Researcher: The target is the plasmid stabilization system protein ParE, from unclassified Parabacteroides.

Target sequence: MARRIVWTQNANLTLKDTLLYFRKRNGNNKYSRQLYDKFNEILLLVAQSPTIGGQTEIDNVRYIIPHPDYMIFYQYDTRKITVLTLWDCRQDPNRLKTKNS

Starting antibody Fv, numbered sequentially along each chain: VH: DVQLQESGPSLVKPSQTLSLTCSVTGDSVSGGIWSWIRKFPGNRLEYMGYVFPLGIYYYNPSLKSRISITRDTSKNQYYLDLNSVTTEDTATYYCANPSTSYWGQGTLVTVSA VL: DIVLTQSPATLSVTPGNSVSLSCRASQSVFQALHWYQQKSHESPRLLIKYADELQSGIPSRFRGRGRGTRFRLSINSVETEDFGMYFCQQWLLQQFTFGGGTKLEIK

Co-folded model of the target and the binder:
């Protein structure tokens, strides 16, 4: 059976901010819902086979690129996938450095 | 506006290393995904690989032992090194950022004795 | 590895007619599939992200559809500037691959 998908508080806030941005820009929820659905579909695949994500320098932390503009970093164990960060691929990487140290 | 420009040799001999530079303006190579893609004679495209922050990279498994992609943030450039080339590596090489959908103009590299 | 198979390899069309180009994936890529156009002596140009997201500046006669393993790019009322190569590309996880391309040419 697939692992459950858990979002950390920080990752969930980033997701919420991302979806809210598009809701405000577009005046409706269509794109925000489509984007969330796309993330969730890919994460369900990862939950079945978590080692299909790319390796990072941190053991047990992997990544996927479920959309050209976004990268998702996650951890996994036998029961769950934990989404650590939703990262906009256009942002300055030095901001990630402060979170990971 | 983001601009990408490939530079490097147009002719490389078999068994040598092909080295290309992508110069980027309008964005920083320190963030985002910076890729190399090539187009063979006959119009087939091959995604070669990328670099990403935090020491993360991806290389196409068909090229894994021969390819290296690196960056130099002080020059705002990133590089392709492809070792041990053969005539089958003759292609037009593109640098690209998939997040911004910007591509360089491409540079034709011919591998010939 | 995910293999993308595009068909037909070449499609001849009279301007004004409509066409549909196919891309088939060897396993499900959900909607993580993109369409590019490449005209002679130009770099590839992104038309559609993520199966059906038409990019800014791309004419509305272009439309993407599909999910899973079967995807289509439609061009309603083909114009002379539309001739060239069309590629699908998948972006599932960390692996990016291209289809073999379809050449759209004047009949």
């Amino acid at each position: 059976m697939a692992r459950r998908i858990v979002w950390t508080q920080n990752a969930n806030l980033t997701l919420k901010d991302t979806l809210l941005y598009f809701r405000k820009r577009n005046g409706n929820n269509k794109y925000s819902r489509q984007l969330y659905d796309k993330f969730n579909e890919i994460l369900l695949l990862v939950a079945q086979s978590p080692t299909i994500g790319g390796q990072t320098e941190i053991d047990n932390v992997r990544y996927i690129i479920p959309h050209p503009d976004y990268m998702i970093f996650y951890q996994y164990d036998t029961r769950k996938i934990t989404v650590l960060t939703l990262w906009d691929c256009r942002q300055d990487p030095n901001r990630l450095k402060t979170k990971n140290s | 506006d983001v601009q990408l420009q490939e530079s490097g040799p147009s002719l490389v001999k078999p068994s040598q290393t092909l080295s290309l530079t992508c110069s980027v303006t309008g964005d920083s190579v320190s963030g985002g995904i910076w890729s190399w893609i090539r187009k063979f004679p006959g119009n087939r495209l091959e995604y070669m690989g990328y670099v990403f922050p935090l020491g993360i990279y991806y290389y196409n498994p068909s090229l894994k032992s021969r390819i290296s992609i690196t960056r130099d943030t002080s020059k705002n450039q990133y590089y392709l090194d492809l070792n041990s080339v053969t005539t089958e590596d003759t292609a037009t090489y593109y640098c690209a950022n998939p997040s911004t959908s910007y591509w360089g103009q491409g540079t034709l590299v011919t591998v010939s004795a | 590895d995910i293999v993308l198979t595009q068909s037909p390899a070449t499609l001849s069309v009279t301007p004004g007619n409509s066409v549909s180009l196919s891309c088939r994936a060897s396993q499900s890529v959900f909607q993580a599939l993109h369409w590019y156009q490449q005209k002679s002596h130009e770099s590839p140009r992104l038309l559609i992200k993520y199966a059906d997201e038409l990019q800014s500046g791309i004419p509305s006669r272009f439309r993407g559809r599909g999910r899973g393993t079967r995807f289509r790019l439609s061009i309603n009322s083909v114009e002379t500037e539309d001739f060239g190569m069309y590629f699908c590309q998948q972006w599932l996880l960390q692996q990016f691959t291209f289809g073999g391309g379809t050449k759209l040419e004047i009949k």

Modeller: All structures and outcomes here are computed, so any verdict on binding comes from scoring a predicted interface and not from a measurement.

Researcher: The first trial is light W91F, in CDR-L3. What happens?

Modeller: It scores level with the starting design, which remains the running best. The tryptophan lies against target I65 and P68, while the smaller phenylalanine reaches only P68. A salt bridge from light K49 to target D69 also disappears. The full bulk of tryptophan seems unnecessary here.

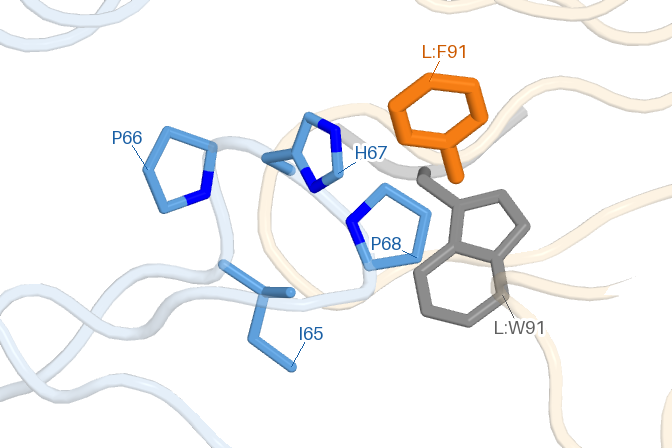
Light W91F near target I65, P66, H67 and P68, with the old side chain gray, the new one orange and target residues blue. Here and below, any dashes link polar atoms that lie close in one sampled model; a bond that most other predictions lack is treated as absent in the text.

Researcher: What about light E53Y, in CDR-L2?

Modeller: That is predicted to be damaging. The glutamate hydrogen-bonds to target Y31 and forms a salt bridge with target K38. Tyrosine has no charge to pair with that lysine, which may be the problem, but the variant cannot be placed reliably enough to describe its contacts.

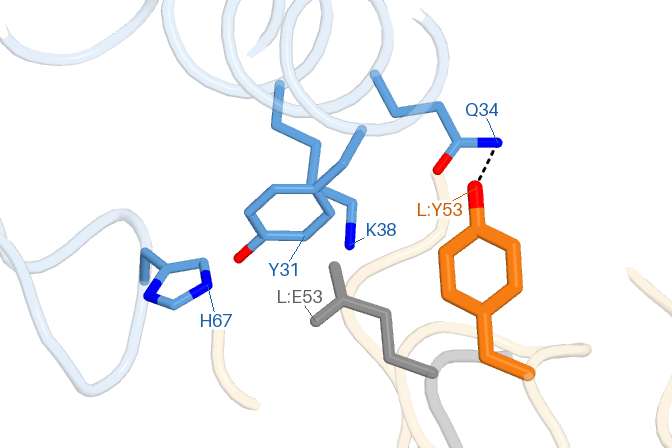
Light E53Y with target Y31, Q34, K38 and H67.

Researcher: And light F30Y, in CDR-L1?

Modeller: It is predicted to be tolerated, without displacing the running best. Phenylalanine rests on the target helix at E41, I42 and L45. Tyrosine keeps E41 and L45 but loses I42, so the added hydroxyl brings no evident benefit on this partly hydrophobic surface.

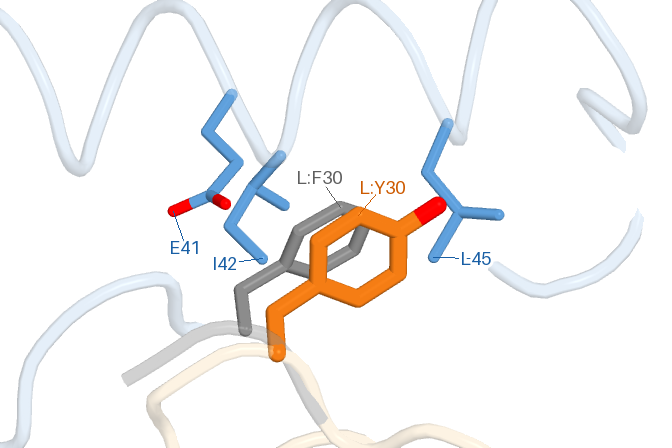
Light F30Y beside target E41, I42 and L45.

Researcher: How does light L93R, in CDR-L3, fare?

Modeller: It scores about the same as the running best and is set aside. Leucine touches target I52 and I64, whereas arginine touches only I52. Neighbouring light Q94 also trades its hydrogen bond to target G54 for simple packing. Arginine's long aliphatic stem may partly stand in for leucine.

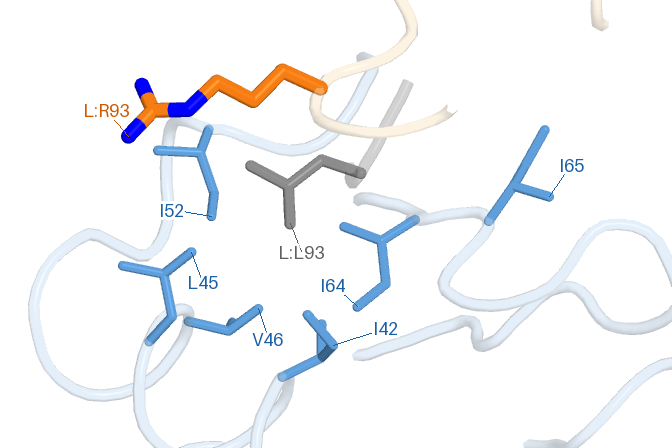
Light L93R among target I42, L45, V46, I52, I64 and I65.

Researcher: What does light Q94Y, one position along, do?

Modeller: It scores above the starting design and becomes the running best. Glutamine's hydrogen bond to the backbone of target G54 gives way to a ring lying against target G53, G54 and Y63. Glycines leave the backbone exposed, which probably suits a flat aromatic group. The gain comes despite losing the salt bridge between light K49 and target D69.

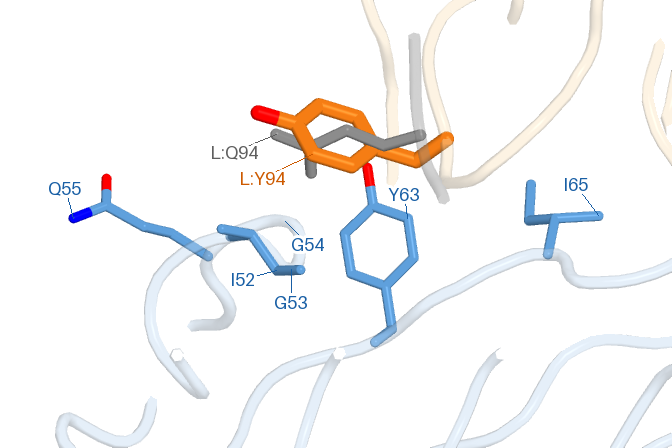
Light Q94Y with target I52, G53, G54, Q55, Y63 and I65.

Researcher: On that background, what about heavy G31R, in CDR-H1?

Modeller: The mutation is predicted to be neutral, and the running best stays. Glycine only grazes target C89 and Q91, while arginine extends along that loop to Q91, D92 and P93. The light K49 salt bridge returns too. These added contacts do not translate into a better outcome.

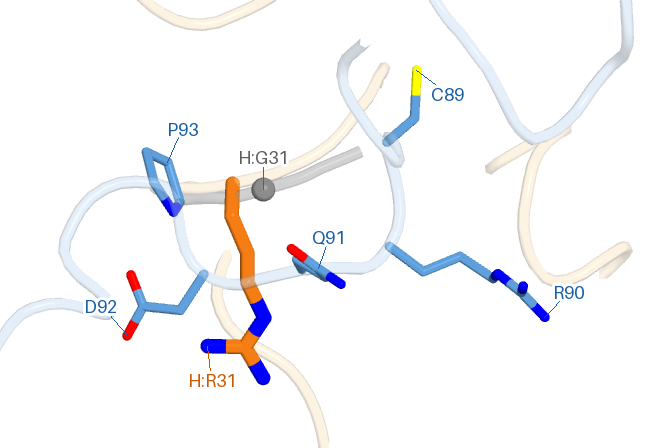
Heavy G31R along the target loop from C89 to P93.

Researcher: Suppose it is combined with a CDR-L1 mutation, as heavy G31R/light A32R?

Modeller: The pair is predicted to be advantageous, and both mutations enter the running best. Light A32 has no lasting contact, but arginine there forms a salt bridge with target E41, hydrogen-bonds to the backbone of target K38 and P66, and packs against I42 and P66. Light R67 gives up its own bridge to E41. Heavy R31 now hydrogen-bonds to the backbone of target R90. Since G31R alone changes little, light R32 is the likelier source of the gain, although the two could cooperate.

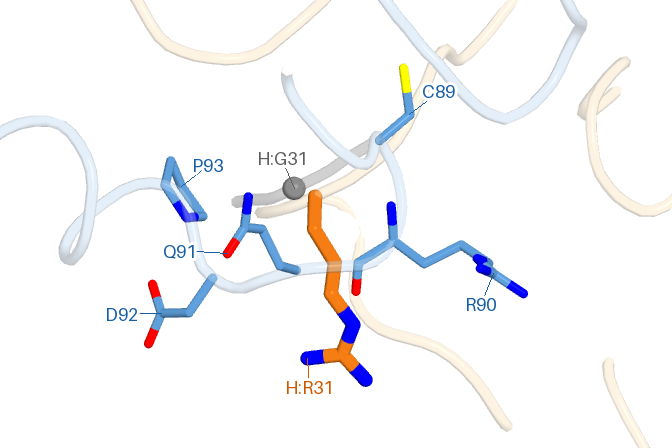
Heavy G31R, from the paired mutation, beside target C89, R90, Q91, D92 and P93.

Researcher: What comes of heavy R31P/light F30K?

Modeller: That scores below the running best. Proline still touches target R90 but cannot donate the hydrogen bond to its backbone, and it loses Q91. Lysine at light 30 lies against target E41 and L45 without forming a salt bridge, and light L92 loses target I42. Either mutation could be responsible.

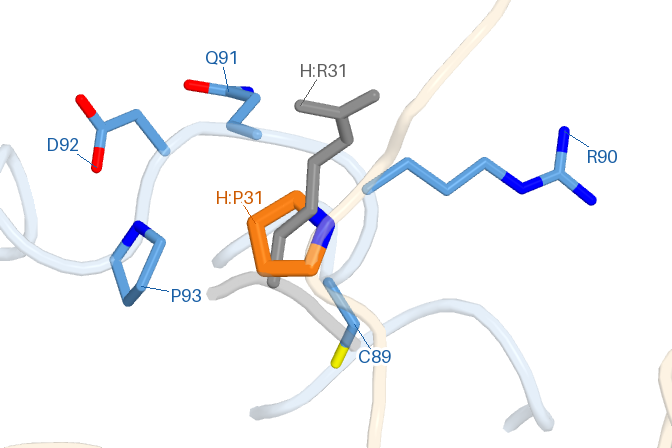
Heavy R31P with target residues C89 through P93.

Researcher: Back in CDR-L3, how about light W91Y?

Modeller: Tyrosine scores above the running best and is carried forward. It keeps tryptophan's contact with target P68 and loses I65, while light L92 loses target I42. Aromatic rings generally sit well against proline, but phenylalanine makes the same contact in the starting background with no gain. The contacts do not explain this improvement.

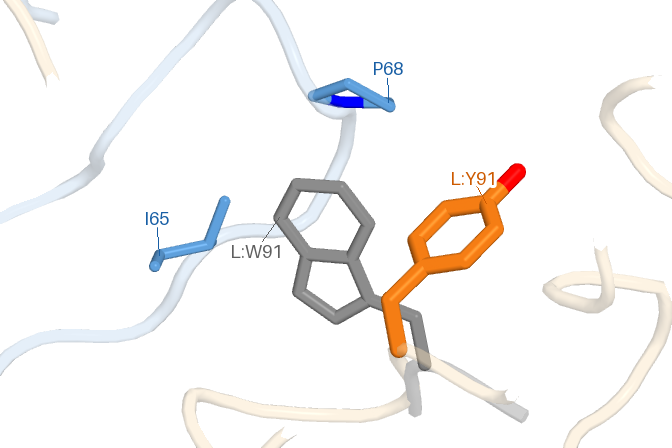
Light W91Y next to target I65 and P68.

Researcher: And a larger ring in the same loop, light Y94W?

Modeller: It is predicted to be severely damaging. Tryptophan still covers target G53, G54 and Y63, and even adds a hydrogen bond to the backbone of I52, but it loses tyrosine's contact with I65. The larger ring may fit this site poorly, though the contact changes look small for such a drop.

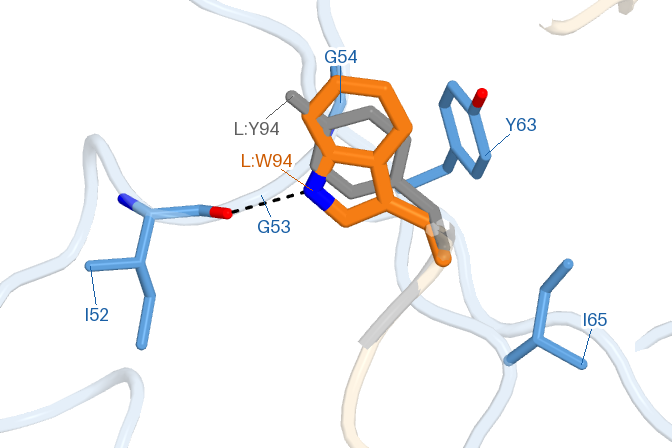
Light Y94W with target I52, G53, G54, Y63 and I65.

Researcher: What about heavy Y50F/S99A, in CDR-H2 and CDR-H3?

Modeller: Together they score below the running best. Phenylalanine keeps the packing against target I65 but lacks the hydroxyl that hydrogen-bonds to target Y63. Alanine settles against target P68, which serine only brushes. The missing hydrogen bond is a plausible cause, but this trial cannot separate the mutations.

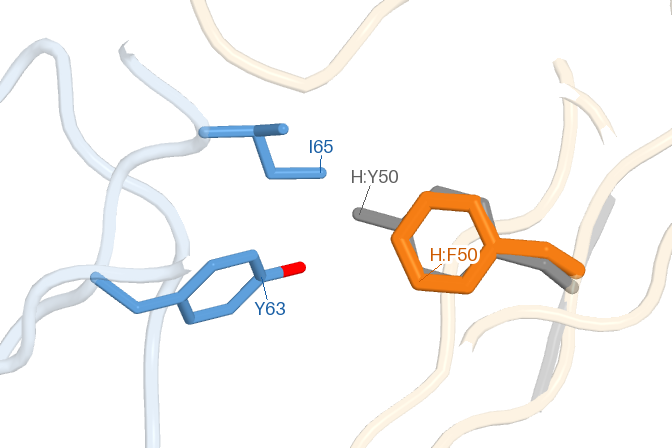
Heavy Y50F beside target Y63 and I65.

Researcher: How does heavy Y50F/P98Y with light R32N/Y94R turn out?

Modeller: It scores far below the running best. The predicted binding mode is too uncertain to give new contacts. Chemically, the set removes heavy Y50's hydroxyl, the charge that light R32 offers target E41, and the light Y94 ring over the target's glycines. It also puts a bulky residue at heavy 98, near target P68. No single mutation can take the blame.

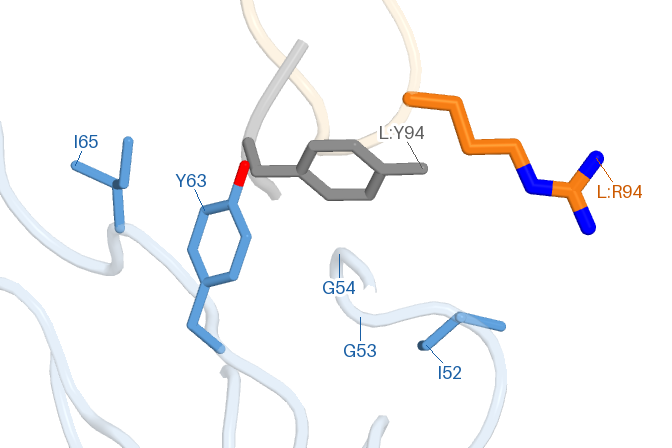
Light Y94R, with the variant laid onto the earlier design's pose, near target I52, G53, G54, Y63 and I65.

Researcher: What does light R32A do by itself?

Modeller: This reversion is predicted to be very damaging. Alanine makes no steady contact, so the salt bridge to target E41, the backbone hydrogen bonds to K38 and P66, and the packing on I42 all go. Light R67 pairs with E41 again, evidently without compensating. This isolates light R32 as a major contributor, probably because its long side chain ties the target helix to the neighbouring loop.

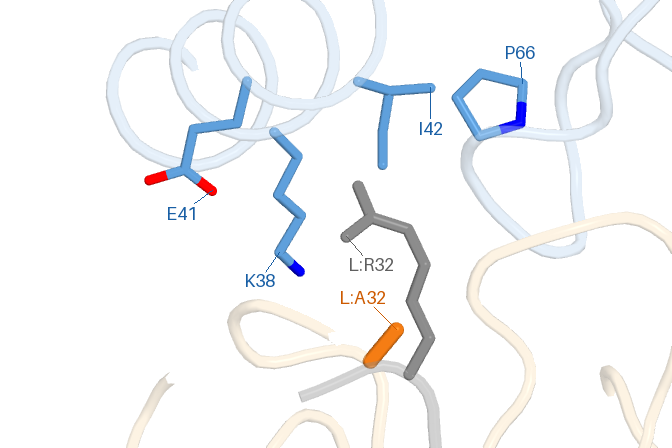
Light R32A with target K38, E41, I42 and P66.

Researcher: And heavy G32I, in CDR-H1?

Modeller: Isoleucine scores below the running best. It packs against target C89, which glycine only skims, but heavy Y50 loses its contact with target I65. A branched side chain may crowd this spot or restrict the loop's backbone, shifting the packing nearby.

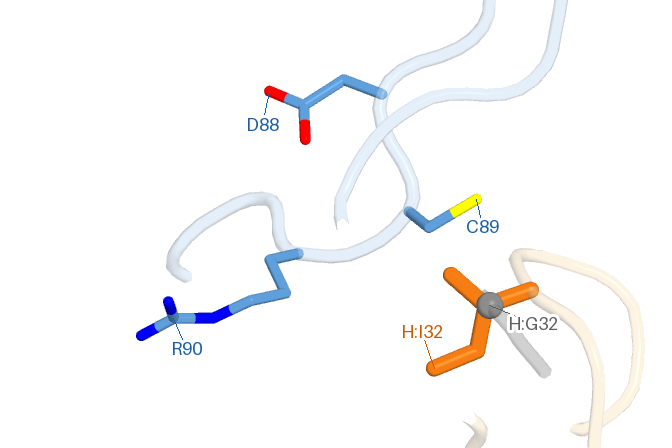
Heavy G32I near target D88, C89 and R90.

Researcher: What happens with heavy L54G/P98L/T100R and light F96Y?

Modeller: The combination is predicted to be advantageous and becomes the running best. Heavy G54 and L98 drop their predecessors' faint contacts, with target F73 and W87 and with P68 respectively. Heavy R100 comes just within reach of target D69 and R90, and light Y96 touches target I65 more lightly than phenylalanine does. Meanwhile, light L92 gains packing against target I42 and L45. The benefit may therefore be indirect, through how the loops sit, and cannot be assigned to one mutation.

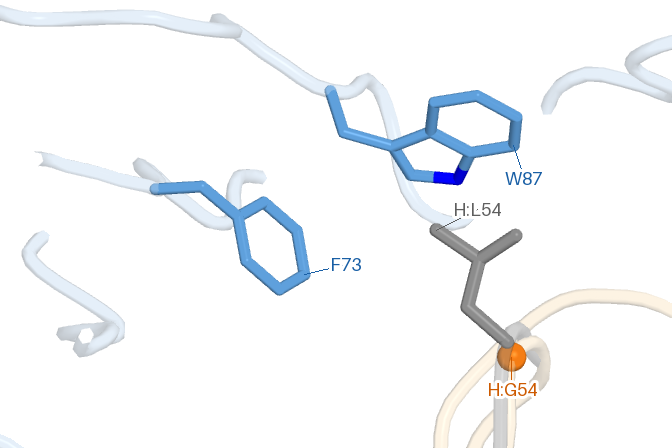
Heavy L54G with target F73 and W87.

Researcher: From there, what about heavy Y57N with light R32N/Y94Q/Y96R?

Modeller: That set falls far below the running best. Light N32 keeps the hydrogen bond to the backbone of target P66 but loses K38, E41 and I42. Light Q94 retains target G54 and Y63 while losing G53 and I65, and light L92 comes off the helix. Light R96 does pack on target I65, and heavy 57 remains marginal. The drop fits the earlier results at light 32 and 94, without isolating either.

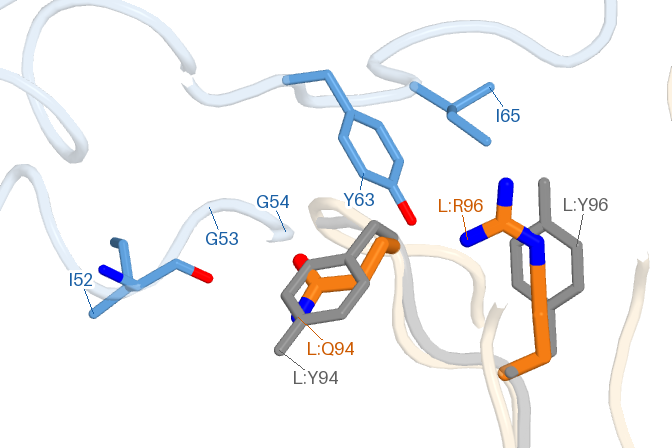
Light Y94Q/Y96R with target I52, G53, G54, Y63 and I65.

Researcher: And heavy Y57M alone, in CDR-H2?

Modeller: It is predicted to be tolerated, leaving the running best unchanged. Both tyrosine and methionine make only glancing contact with target Y63, so the ring seems to contribute little here.

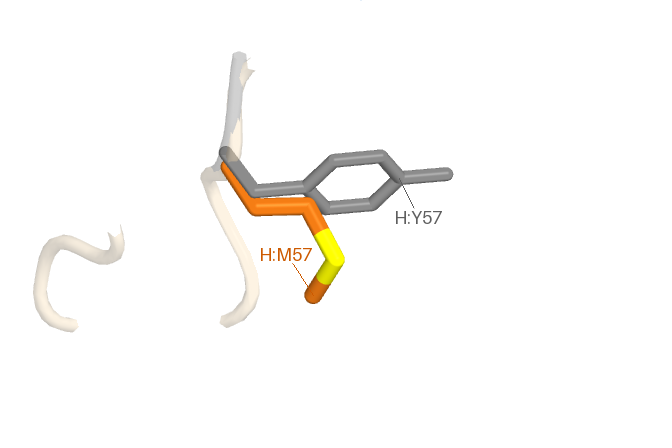
Heavy Y57M, with no target residue close enough to be drawn.

Researcher: What is the result for heavy Y50F/F52V with light Y91G/L93V?

Modeller: The variant scores below the running best. Heavy F50 again lacks the hydrogen bond to target Y63. Heavy V52 keeps target M71 but no longer reaches W87 or C89, and light G91 leaves target P68 without its ring. Light V93 preserves the contact with target I52 and the backbone hydrogen bond to I65, and adds I64. Lost aromatic packing probably matters, though the individual effects are unresolved.

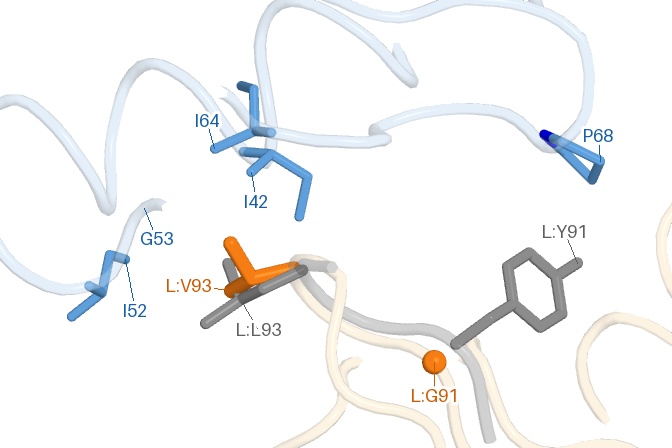
Light L93V/Y91G with target I42, I52, G53, I64 and P68.

Researcher: Which design is best overall?

Modeller: The one carrying heavy G31R/L54G/P98L/T100R and light A32R/W91Y/Q94Y/F96Y. It scores far above the start, with a confidently predicted interface.

Its sequence is: VH: DVQLQESGPSLVKPSQTLSLTCSVTGDSVSRGIWSWIRKFPGNRLEYMGYVFPGGIYYYNPSLKSRISITRDTSKNQYYLDLNSVTTEDTATYYCANLSRSYWGQGTLVTVSA VL: DIVLTQSPATLSVTPGNSVSLSCRASQSVFQRLHWYQQKSHESPRLLIKYADELQSGIPSRFRGRGRGTRFRLSINSVETEDFGMYFCQQYLLYQYTFGGGTKLEIK

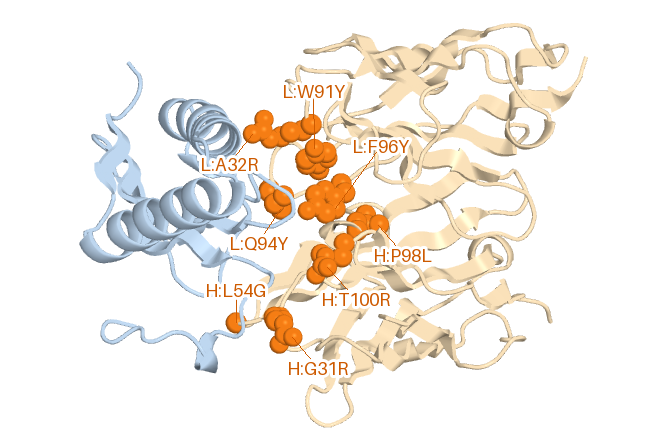
The whole final complex, with the target pale blue, the binder pale orange and side chains that differ from the start as orange spheres.

Researcher: So what does this target want from a binder?

Modeller: The predictions most clearly favor arginine at light 32, reaching target E41 and the backbone of K38 and P66, and tyrosine at light 94, lying across target G53, G54, Y63 and I65. They also favor tyrosine at light 91, against target P68.

Around these, the modelled interface is largely hydrophobic. Light F30 and L92 cover target I42 and L45, and light L93 meets I52. Heavy I33, F52 and I56 together cover target I65, M71, F73 and W87. Heavy Y50's hydrogen bond to target Y63 looks worth keeping, although it is only ever removed alongside other changes. Heavy 57 and light 93 allow some variation.

The predictions argue against shortening light R32, enlarging light 94 to tryptophan, putting isoleucine at heavy 32, whose backbone hydrogen-bonds to target C89 in the final design, or replacing light E53 with tyrosine. A new contact is not enough by itself to improve predicted binding, so it should be weighed against the packing it displaces.